Engineer: This site on a DUF6527 family protein from Alphaproteobacteria mixes greasy side chains with charges and exposed backbone. An antibody Fv has to cover the first while repaying the others for the water they lose.

The target sequence is: MRYQLTEIERFPAQIEPGVLYYSQEFKMCAHRCACGCGDVIQLPVDNQNYRITVGAKGVTLRPSIGNWNVCDAHYYITDGGVEWMPTWSAEQVAAGRAAEDARRDNYYARKATWSKRIKLWLVSLLSWFRRG

The starting Fv, numbered sequentially along each chain, is: VH: QVQLQQSAAELARPGASVKMSCKASGYTFTRQNMHWIKQRPGQGLEWIGYINANAGGAEYNQKFRDKTTLTADKSSSTAYMQLSSLTSEDSAVYYCARNAPGRRSLAYWGQGTLVTVSA VL: QAVVTQESALTTSPGETVTLTCRSSTGMEIALLNPNWVQEKPDHLFTGLIGGYNIRVPGVPARFSGSLIGDKAALTITGAQTEDEAIYFCALVFFNLYVFGGGTKLTVL

Modelled complex:
């Protein structure tokens, strides 16, 4: 299976196999699992999470993807292709899940902070107009 | 036919621990995750986490990370959930549920285990 | 913290078509969140109905269907029956975290 990068403003209702969708607004990407199970995998994309790079041979996504909730598929997307990983130990899987938990928690914490900052800025701006 | 048979109701004191079971049949136990869900009256449903019987390890909702321990025994096709340091907030019905194959949907549910924490 | 919102209650009549909805507080497109629907009947009888927003669990009657309507996931019962009186939960998945809506109590009169 191969993946082609598509930048979008809004994610489509049907996530097509072989397409890696990226939203700069949401700082996330989504694709159907490489194993063919049909699952839609969400990944946060920022400096502390997943990174997307595009080369002459295609899209590369790092780090590896582990679909531990559904099918235990584990792979890299490199130059548009799928590089399957060997079976990991229980300790390696647990570490990968802890990293995913941390990425999820960081993603939502950053979004909450941004929303709070915007609200404080608006309150400050409204206060400024009221004064003068 | 997929069946999830949960253990009997538990009555416990505050500060104690309880361990409940979910015995699976009608499918290959190691091929599907087992999820756990809490239901309190008026609180709706809360997802606790899941255990992956094949690769090992569990994933937890952060709210329950220090409250619950999820395990599985492949030889008996049984998943377990232990609740520790019980309080009245832990009085609920607890369900096990299995994914549909290749889906995140919670397709098949056990009958629930009632836990009552009473002084 | 993500919130999943459903109607608290809906009333329909036998033979009518009713649609229940489910939305996320996060602004993410609902299709990404793997919407799934679960039915609770009396005495804590839970049954999965729909996954992947539109895929019926085997054995679920054809009158149940799932779809996307704007920013919402939808469960439609075409030709509601008296036994469809139940509580219907939507679950959305946010980076492997399952979050349930508050449930919609459907009354069939």
């Amino acid at each position: 299976m191969r993946y082609q990068l598509t930048e979008i403003e809004r994610f489509p209702a049907q996530i097509e196999p072989g397409v890696l969708y990226y939203s700069q607004e949401f700082k996330m990407c989504a694709h159907r699992c490489a194993c063919g199970c049909g699952d839609v995998i969400q990944l946060p994309v920022d400096n502390q999470n997943y990174r997307i790079t595009v080369g002459a041979k295609g899209v590369t996504l790092r780090p590896s993807i582990g679909n531990w909730n559904v099918c235990d598929a584990h792979y890299y997307i490199t130059d548009g292709g799928v590089e399957w990983m060997p079976t990991w130990s229980a300790e390696q899987v647990a570490a990968g899940r802890a990293a995913e938990d941390a990425r999820r928690d960081n993603y939502y914490a950053r979004k909450a902070t941004w929303s709070k900052r915007i609200k404080l800025w608006l309150v400050s701006l409204l206060s400024w107009f009221r004064r003068g | 036919q997929v069946q999830l048979q949960q253990s009997a109701a538990e009555l416990a004191r505050p500060g104690a621990s309880v361990k409940m079971s979910c015995k699976a049949s009608g499918y290959t136990f190691t091929r599907q995750n087992m999820h756990w869900i809490k239901q309190r009256p008026g609180q709706g449903l809360e997802w606790i986490g899941y255990i992956n019987a094949n690769a090992g390890g569990a994933e937890y909702n952060q709210k329950f990370r220090d409250k619950t321990t999820l395990t599985a025994d492949k030889s008996s096709s049984t998943a377990y959930m232990q609740l520790s340091s019980l309080t009245s907030e832990d009085s609920a019905v607890y369900y096990c549920a299995r994914n549909a194959p290749g889906r995140r949907s919670l397709a098949y549910w056990g009958q629930g285990t009632l836990v009552t924490v009473s002084a | 913290q993500a919130v999943v919102t459903q109607e608290s209650a809906l009333t329909t009549s036998p033979g009518e078509t009713v649609t229940l909805t489910c939305r996320s507080s996060t602004g993410m497109e609902i299709a990404l969140l793997n919407p799934n629907w679960v039915q609770e009947k009396p005495d804590h009888l839970f049954t999965g109905l729909i996954g992947g927003y539109n895929i019926r669990v085997p054995g679920v009657p054809a009158r149940f269907s799932g779809s996307l309507i704007g920013d919402k996931a939808a469960l439609t019962i075409t030709g509601a029956q008296t036994e469809d009186e139940a509580i219907y939960f939507c679950a959305l998945v946010f980076f492997n975290l399952y979050v349930f809506g508050g449930g919609t109590k459907l009354t069939v009169l």

Analyst: Every structure and binding effect here comes from a computer model, and none is measured.

Engineer: Take p.Met28Glu with p.Asn96Lys, both in VL. Met28 lies against target Phe26 and Met28, and Asn96 hydrogen-bonds to target Glu100. Briefly, these swaps and binding?

Analyst: They greatly impair it, by prediction, and the start remains the current lead. The model finds no reliable pose. Burying glutamate in a greasy patch may be costly, but the swaps can't be separated.

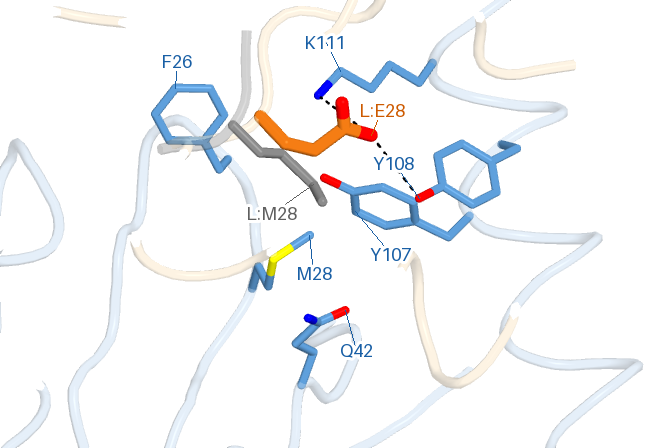
VL p.Met28Glu near target Phe26 and Met28, with the old side chain gray, the new one orange and target residues blue. The close-ups each come from a single predicted structure, whose polar contacts are dashed; the text counts only contacts that most of the models share.

Engineer: In VH CDR-H3, Gly102 grazes target Cys37, Asp39 and Val70, while Arg104 salt-bridges Asp39 and contacts Val70. VL Phe94 meets target Tyr108. Do VH p.Gly102Gln and p.Arg104Asn, with VL p.Phe94Leu, represent an improvement?

Analyst: No, a large predicted regression, again without a trustworthy pose. Asparagine cannot supply the salt bridge, though crowding at the former glycine or the lost aromatic ring could also matter.

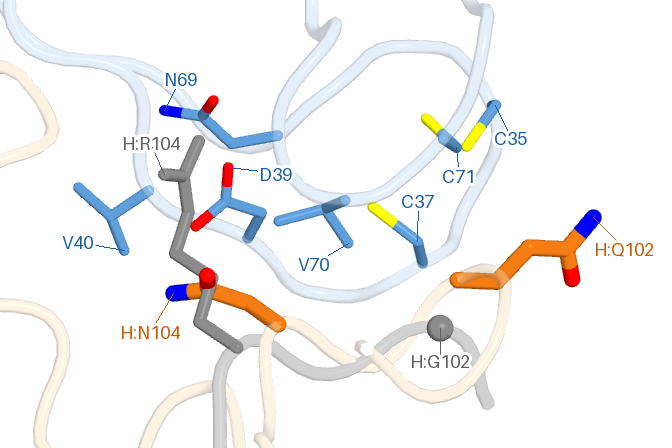
VH p.Arg104Asn and p.Gly102Gln near target Cys37, Asp39 and Val70.

Engineer: VH His35, in CDR-H1, only brushes target Asn69. What's the effect of p.His35Asn?

Analyst: Positive, and strongly so in the prediction, making this the current lead. Asn35 has no stable target contact itself. However, VH Asn99 now hydrogen-bonds to the side chain and backbone of target Asn69, and VH Ala55 moves from target Val93 to Trp68. The smaller residue may let its neighbours settle around Asn69.

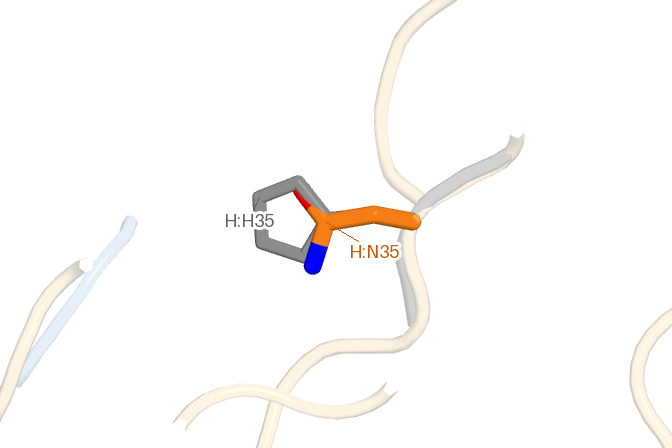
VH p.His35Asn, with the old binder laid onto the new pose.

Engineer: Suppose someone swaps in VH p.Ala55Ser and p.Arg103Ser, plus VL p.Ile30Lys. Ala55 rests on target Trp68, Arg103 skims Val70, and Ile30 has no lasting contact. An upgrade?

Analyst: No, a steep predicted downgrade. No dependable pose emerges, so contacts can't say which swap is responsible.

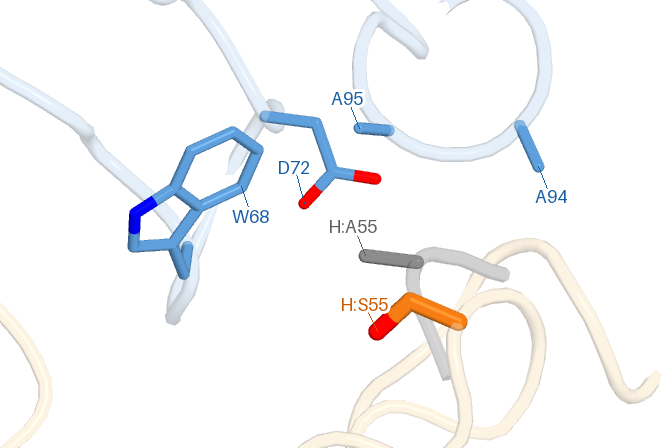
VH p.Ala55Ser near target Trp68 and Asp72, with the variant laid onto the earlier pose.

Engineer: Now pair VH p.Ala55Ser, at that Trp68 contact, with VL p.Ala31Val, where alanine touches target Ala13. Summarise the consequence.

Analyst: Much reduced binding is predicted. Val31 still meets Ala13, but Ser55 leaves Trp68 and just grazes target Ala90. A hydroxyl may suit the tryptophan poorly, although the bulkier valine could share the blame.

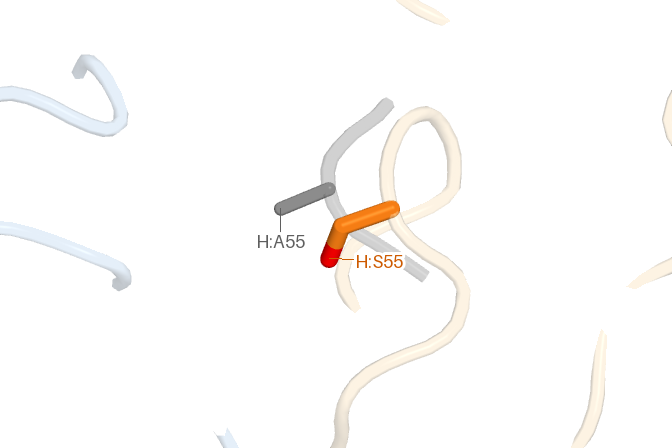
VH p.Ala55Ser, with the old binder laid onto the new pose.

Engineer: Characterise VH p.Arg103Ser alone, given the arginine's faint contact with target Val70.

Analyst: Unfavourable: predicted binding suffers badly. Serine also skims Val70, so the local contacts don't explain it. The pose moves, and VH Asn99 and VL Tyr98 lose hydrogen bonds to target Asn69. Perhaps a long side chain helps support CDR-H3.

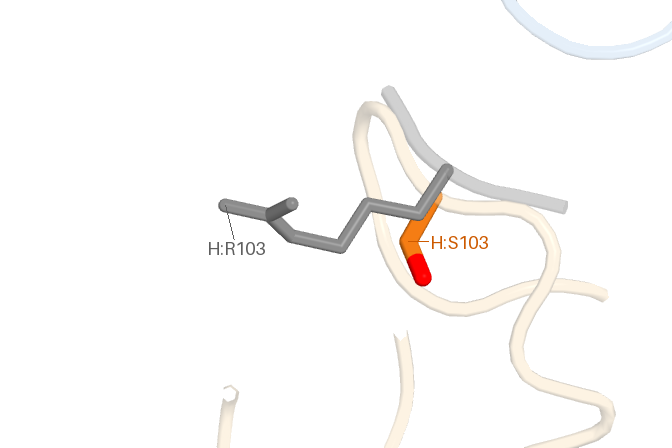
VH p.Arg103Ser, with the old binder laid onto the new pose.

Engineer: VL Tyr53, in CDR-L2, lightly touches target Gln14. Briefly, p.Tyr53Thr and binding?

Analyst: It sharply impairs it in the model. Threonine makes no steady contact, and the Fv shifts, parting VH Ala55 from target Trp68 and breaking VL Tyr98's bond to Asn69. The ring may help position the Fv.

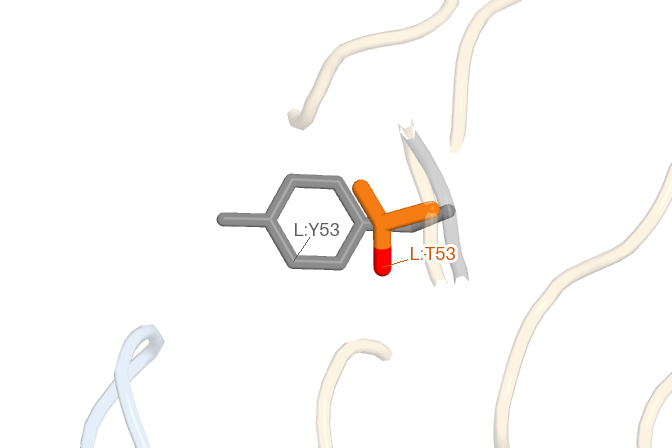
VL p.Tyr53Thr, with the old binder laid onto the new pose.

Engineer: This step combines VH p.Asn33Ala, p.Gly57Ile and p.Ala58Thr. Asn33 hydrogen-bonds to target Trp68's backbone, Asn69 and Arg97, while the other two have no steady contact. Is it an improvement?

Analyst: Yes, a predicted improvement, and it becomes the current lead. Ala33 still lies against Asn69, Ile57 covers Trp68 and Arg97, and Thr58 brushes target Arg104. In the shifted pose, VH Asn35 bonds to Asn69, VL Asn34 bonds to target Asp39, and VH Arg65 salt-bridges target Asp105. Added hydrophobic cover and new bonds plausibly outweigh those lost, but no swap earns the credit alone.

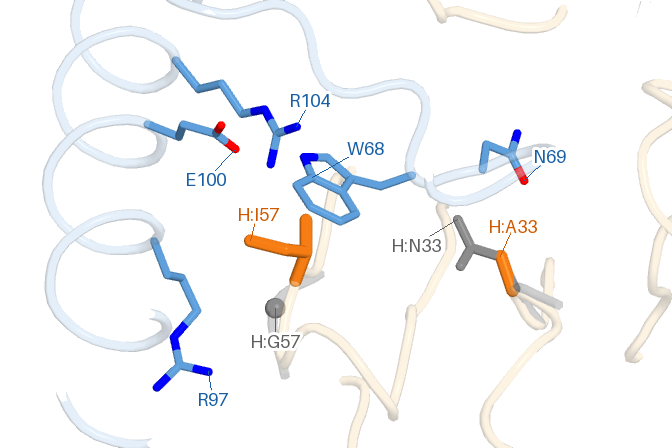
VH p.Asn33Ala and p.Gly57Ile near target Trp68, Asn69 and Arg97.

Engineer: Consider VH p.Ala33Val and p.Pro101Val with VL p.Asn34Gln. Ala33 meets target Asn69, Pro101 has no regular partner, and Asn34 bonds to target Asp39 and Val40's backbone. In a word?

Analyst: Negative, as predicted, so the current lead stands. Gln34 keeps the backbone bond but loses Asp39. Val33 still touches Asn69, yet VH Asn35 and Asn99 lose bonds to it. The larger side chains may disturb a close polar fit, or removing proline may loosen the loop.

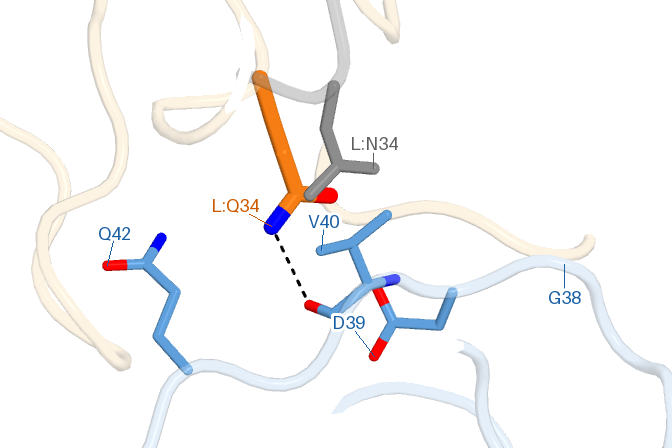
VL p.Asn34Gln near target Asp39, Val40 and Gln42.

Engineer: VH Thr30 and Asn54 graze target Asp72, and VL Tyr98 grazes Asn69. Would VH p.Thr30Ser and p.Asn54His with VL p.Tyr98Phe be an upgrade?

Analyst: No, a major downgrade is expected. His54 gains a hydrogen bond to Asp72, but Ser30 and Phe98 lack steady contacts, and VH Arg65 loses target Asp105 as the pose moves. These changes don't readily account for so large a drop.

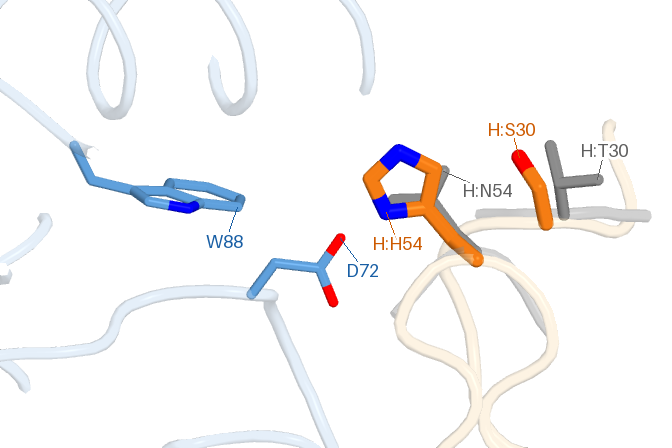
VH p.Asn54His and p.Thr30Ser near target Asp72 and Trp88.

Engineer: Back to VH Ala55, against target Trp68. Summarise the consequence of p.Ala55Met.

Analyst: Essentially unaltered predicted binding, so alanine stays. Methionine keeps Trp68 and reaches target Thr87 and Trp88. The extra contact may only just repay the cost of restraining a flexible side chain.

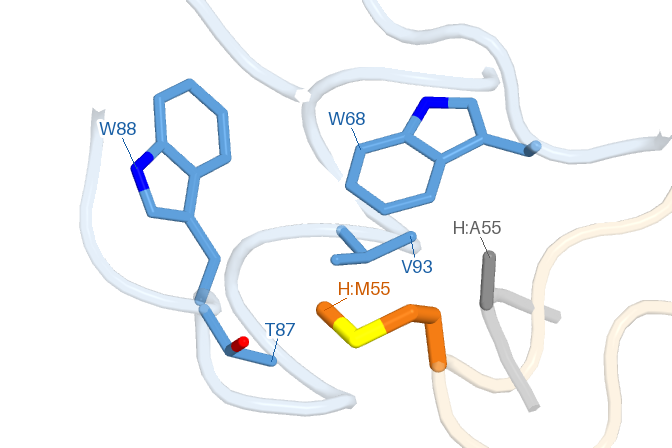
VH p.Ala55Met near target Trp68, Thr87 and Trp88.

Engineer: Characterise VH p.Tyr50Lys with p.Arg103Lys. Tyr50 lies against target Trp68 and Asn69, and Arg103 brushes Cys37 and Val70.

Analyst: Unfavourable: binding suffers heavily in the prediction. Lys50 bonds to Asn69 but gives up Trp68, while Lys103 still brushes Val70. VH Ala33 and Asn35 also lose Asn69. Replacing an aromatic ring with a charge at this crowded spot is a likely cost, though it isn't isolated.

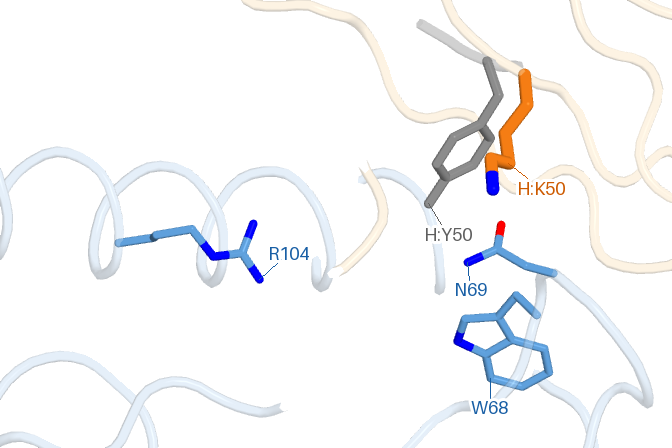
VH p.Tyr50Lys near target Trp68 and Asn69.

Engineer: VH Ile57 covers target Trp68 and Arg97, VH Arg104 pairs with Asp39, and VL Leu97 has no steady contact. Briefly, VH p.Ile57Asp and p.Arg104Glu with VL p.Leu97Arg?

Analyst: They severely impair predicted binding. Asp57 gains a salt bridge to Arg97, but Glu104 puts negative charge beside Asp39, and VL Arg97 finds no partner. Repulsion is a plausible cause, consistent with the earlier step that removed VH Arg104, though both involve other swaps.

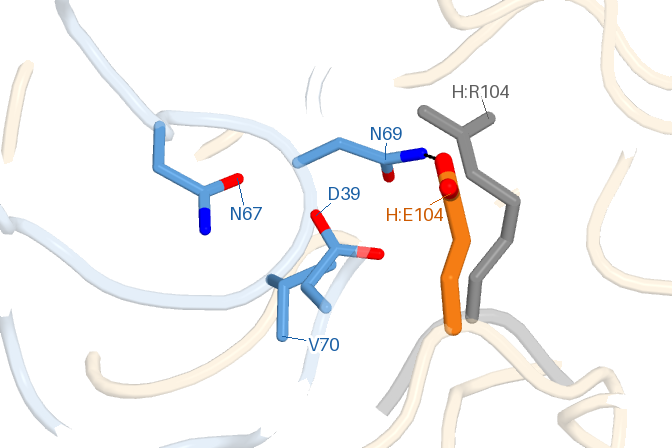
VH p.Arg104Glu near target Asp39, Asn69 and Val70.

Engineer: Does VL p.Leu97Phe alone, at that disengaged CDR-L3 position, represent an improvement?

Analyst: No; predicted binding is neither better nor worse, and leucine stays. Phenylalanine makes no steady contact either, which probably explains the indifference. VH Arg65 loses its bridge to target Asp105, suggesting that pairing is dispensable.

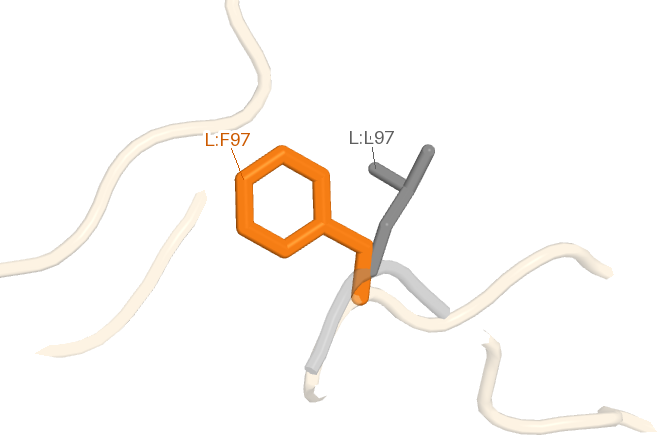
VL p.Leu97Phe, with the old binder laid onto the new pose.

Engineer: VH Arg103 grazes target Cys37 and Val70, and VL Tyr98 grazes Asn69. VH p.Arg103Met with VL p.Tyr98Asn?

Analyst: Positive, by prediction, and the pair enters the current lead. Both new residues touch the target only lightly, but VH Asn99 regains its hydrogen bond to Asn69's side chain. Methionine may preserve the bulk that serine lacks without bringing charge near Val70, or Asn98 may ease the fit around Asn69.

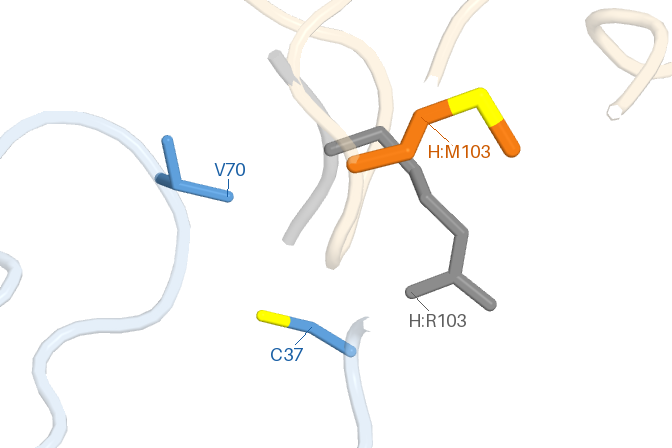
VH p.Arg103Met near target Cys37 and Val70.

Engineer: Suppose someone swaps in VL p.Leu32Asp and p.Phe94Lys. Leu32 nestles against target Phe11 and Ile15, with its backbone bonded to Gln42, which Phe94 brushes. An upgrade?

Analyst: No, a large predicted downgrade. Asp32 keeps Phe11 and the backbone bond but loses Ile15, and Lys94 has no stable contact. VL Asn34 also loses its bonds to target Asp39 and Val40. Charge probably suits this hydrophobic patch poorly, though either swap could contribute.

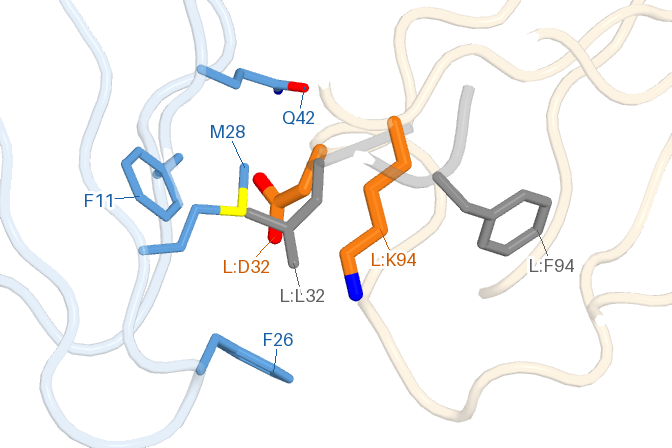
VL p.Leu32Asp and p.Phe94Lys near target Phe11, Met28 and Gln42.

Engineer: Which design is best overall?

Analyst: The one carrying VH p.Asn33Ala, p.His35Asn, p.Gly57Ile, p.Ala58Thr and p.Arg103Met, with VL p.Tyr98Asn. It is predicted to bind far better than the start, with a confidently modelled interface.

Its sequence is: VH: QVQLQQSAAELARPGASVKMSCKASGYTFTRQAMNWIKQRPGQGLEWIGYINANAGITEYNQKFRDKTTLTADKSSSTAYMQLSSLTSEDSAVYYCARNAPGMRSLAYWGQGTLVTVSA VL: QAVVTQESALTTSPGETVTLTCRSSTGMEIALLNPNWVQEKPDHLFTGLIGGYNIRVPGVPARFSGSLIGDKAALTITGAQTEDEAIYFCALVFFNLNVFGGGTKLTVL

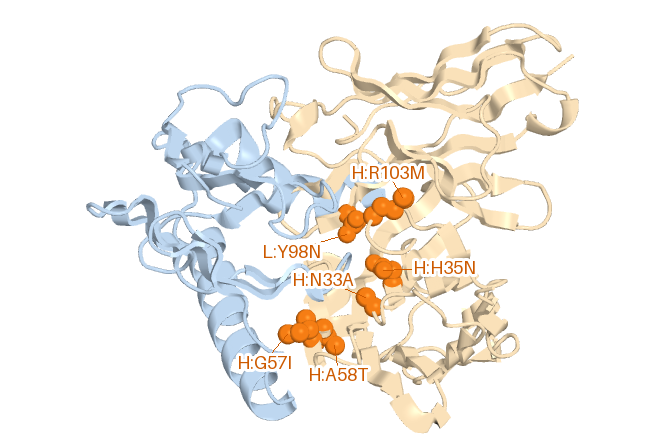
The final complex, target pale blue and binder pale orange, with side chains that differ from the start as orange spheres.

Engineer: What does this target want from a binder?

Analyst: The predictions favour nonpolar or aromatic cover for target Trp68, from VH Tyr50, Ala55 and Ile57. Beside it, target Asn69 takes hydrogen bonds from the compact amides of VH Asn35 and Asn99, with small Ala33 alongside. Target Asp39 is best met by positive VH Arg104 and by VL Asn34, which also bonds to Val40's backbone.

They also favour hydrophobic VL side chains: Leu32 against target Phe11 and Ile15, Met28 against target Met28, and Phe95 against target Met28, Leu43, Pro44 and Trp114. VL backbone groups satisfy target Gln42.

They disfavour charges on those greasy patches and acid facing Asp39, although that evidence comes from combined swaps. Single swaps argue against shrinking VH position 103 to serine or VL Tyr53 to threonine, however slight their contacts look, and predict no gain from extra bulk at VH Ala55 or VL Leu97.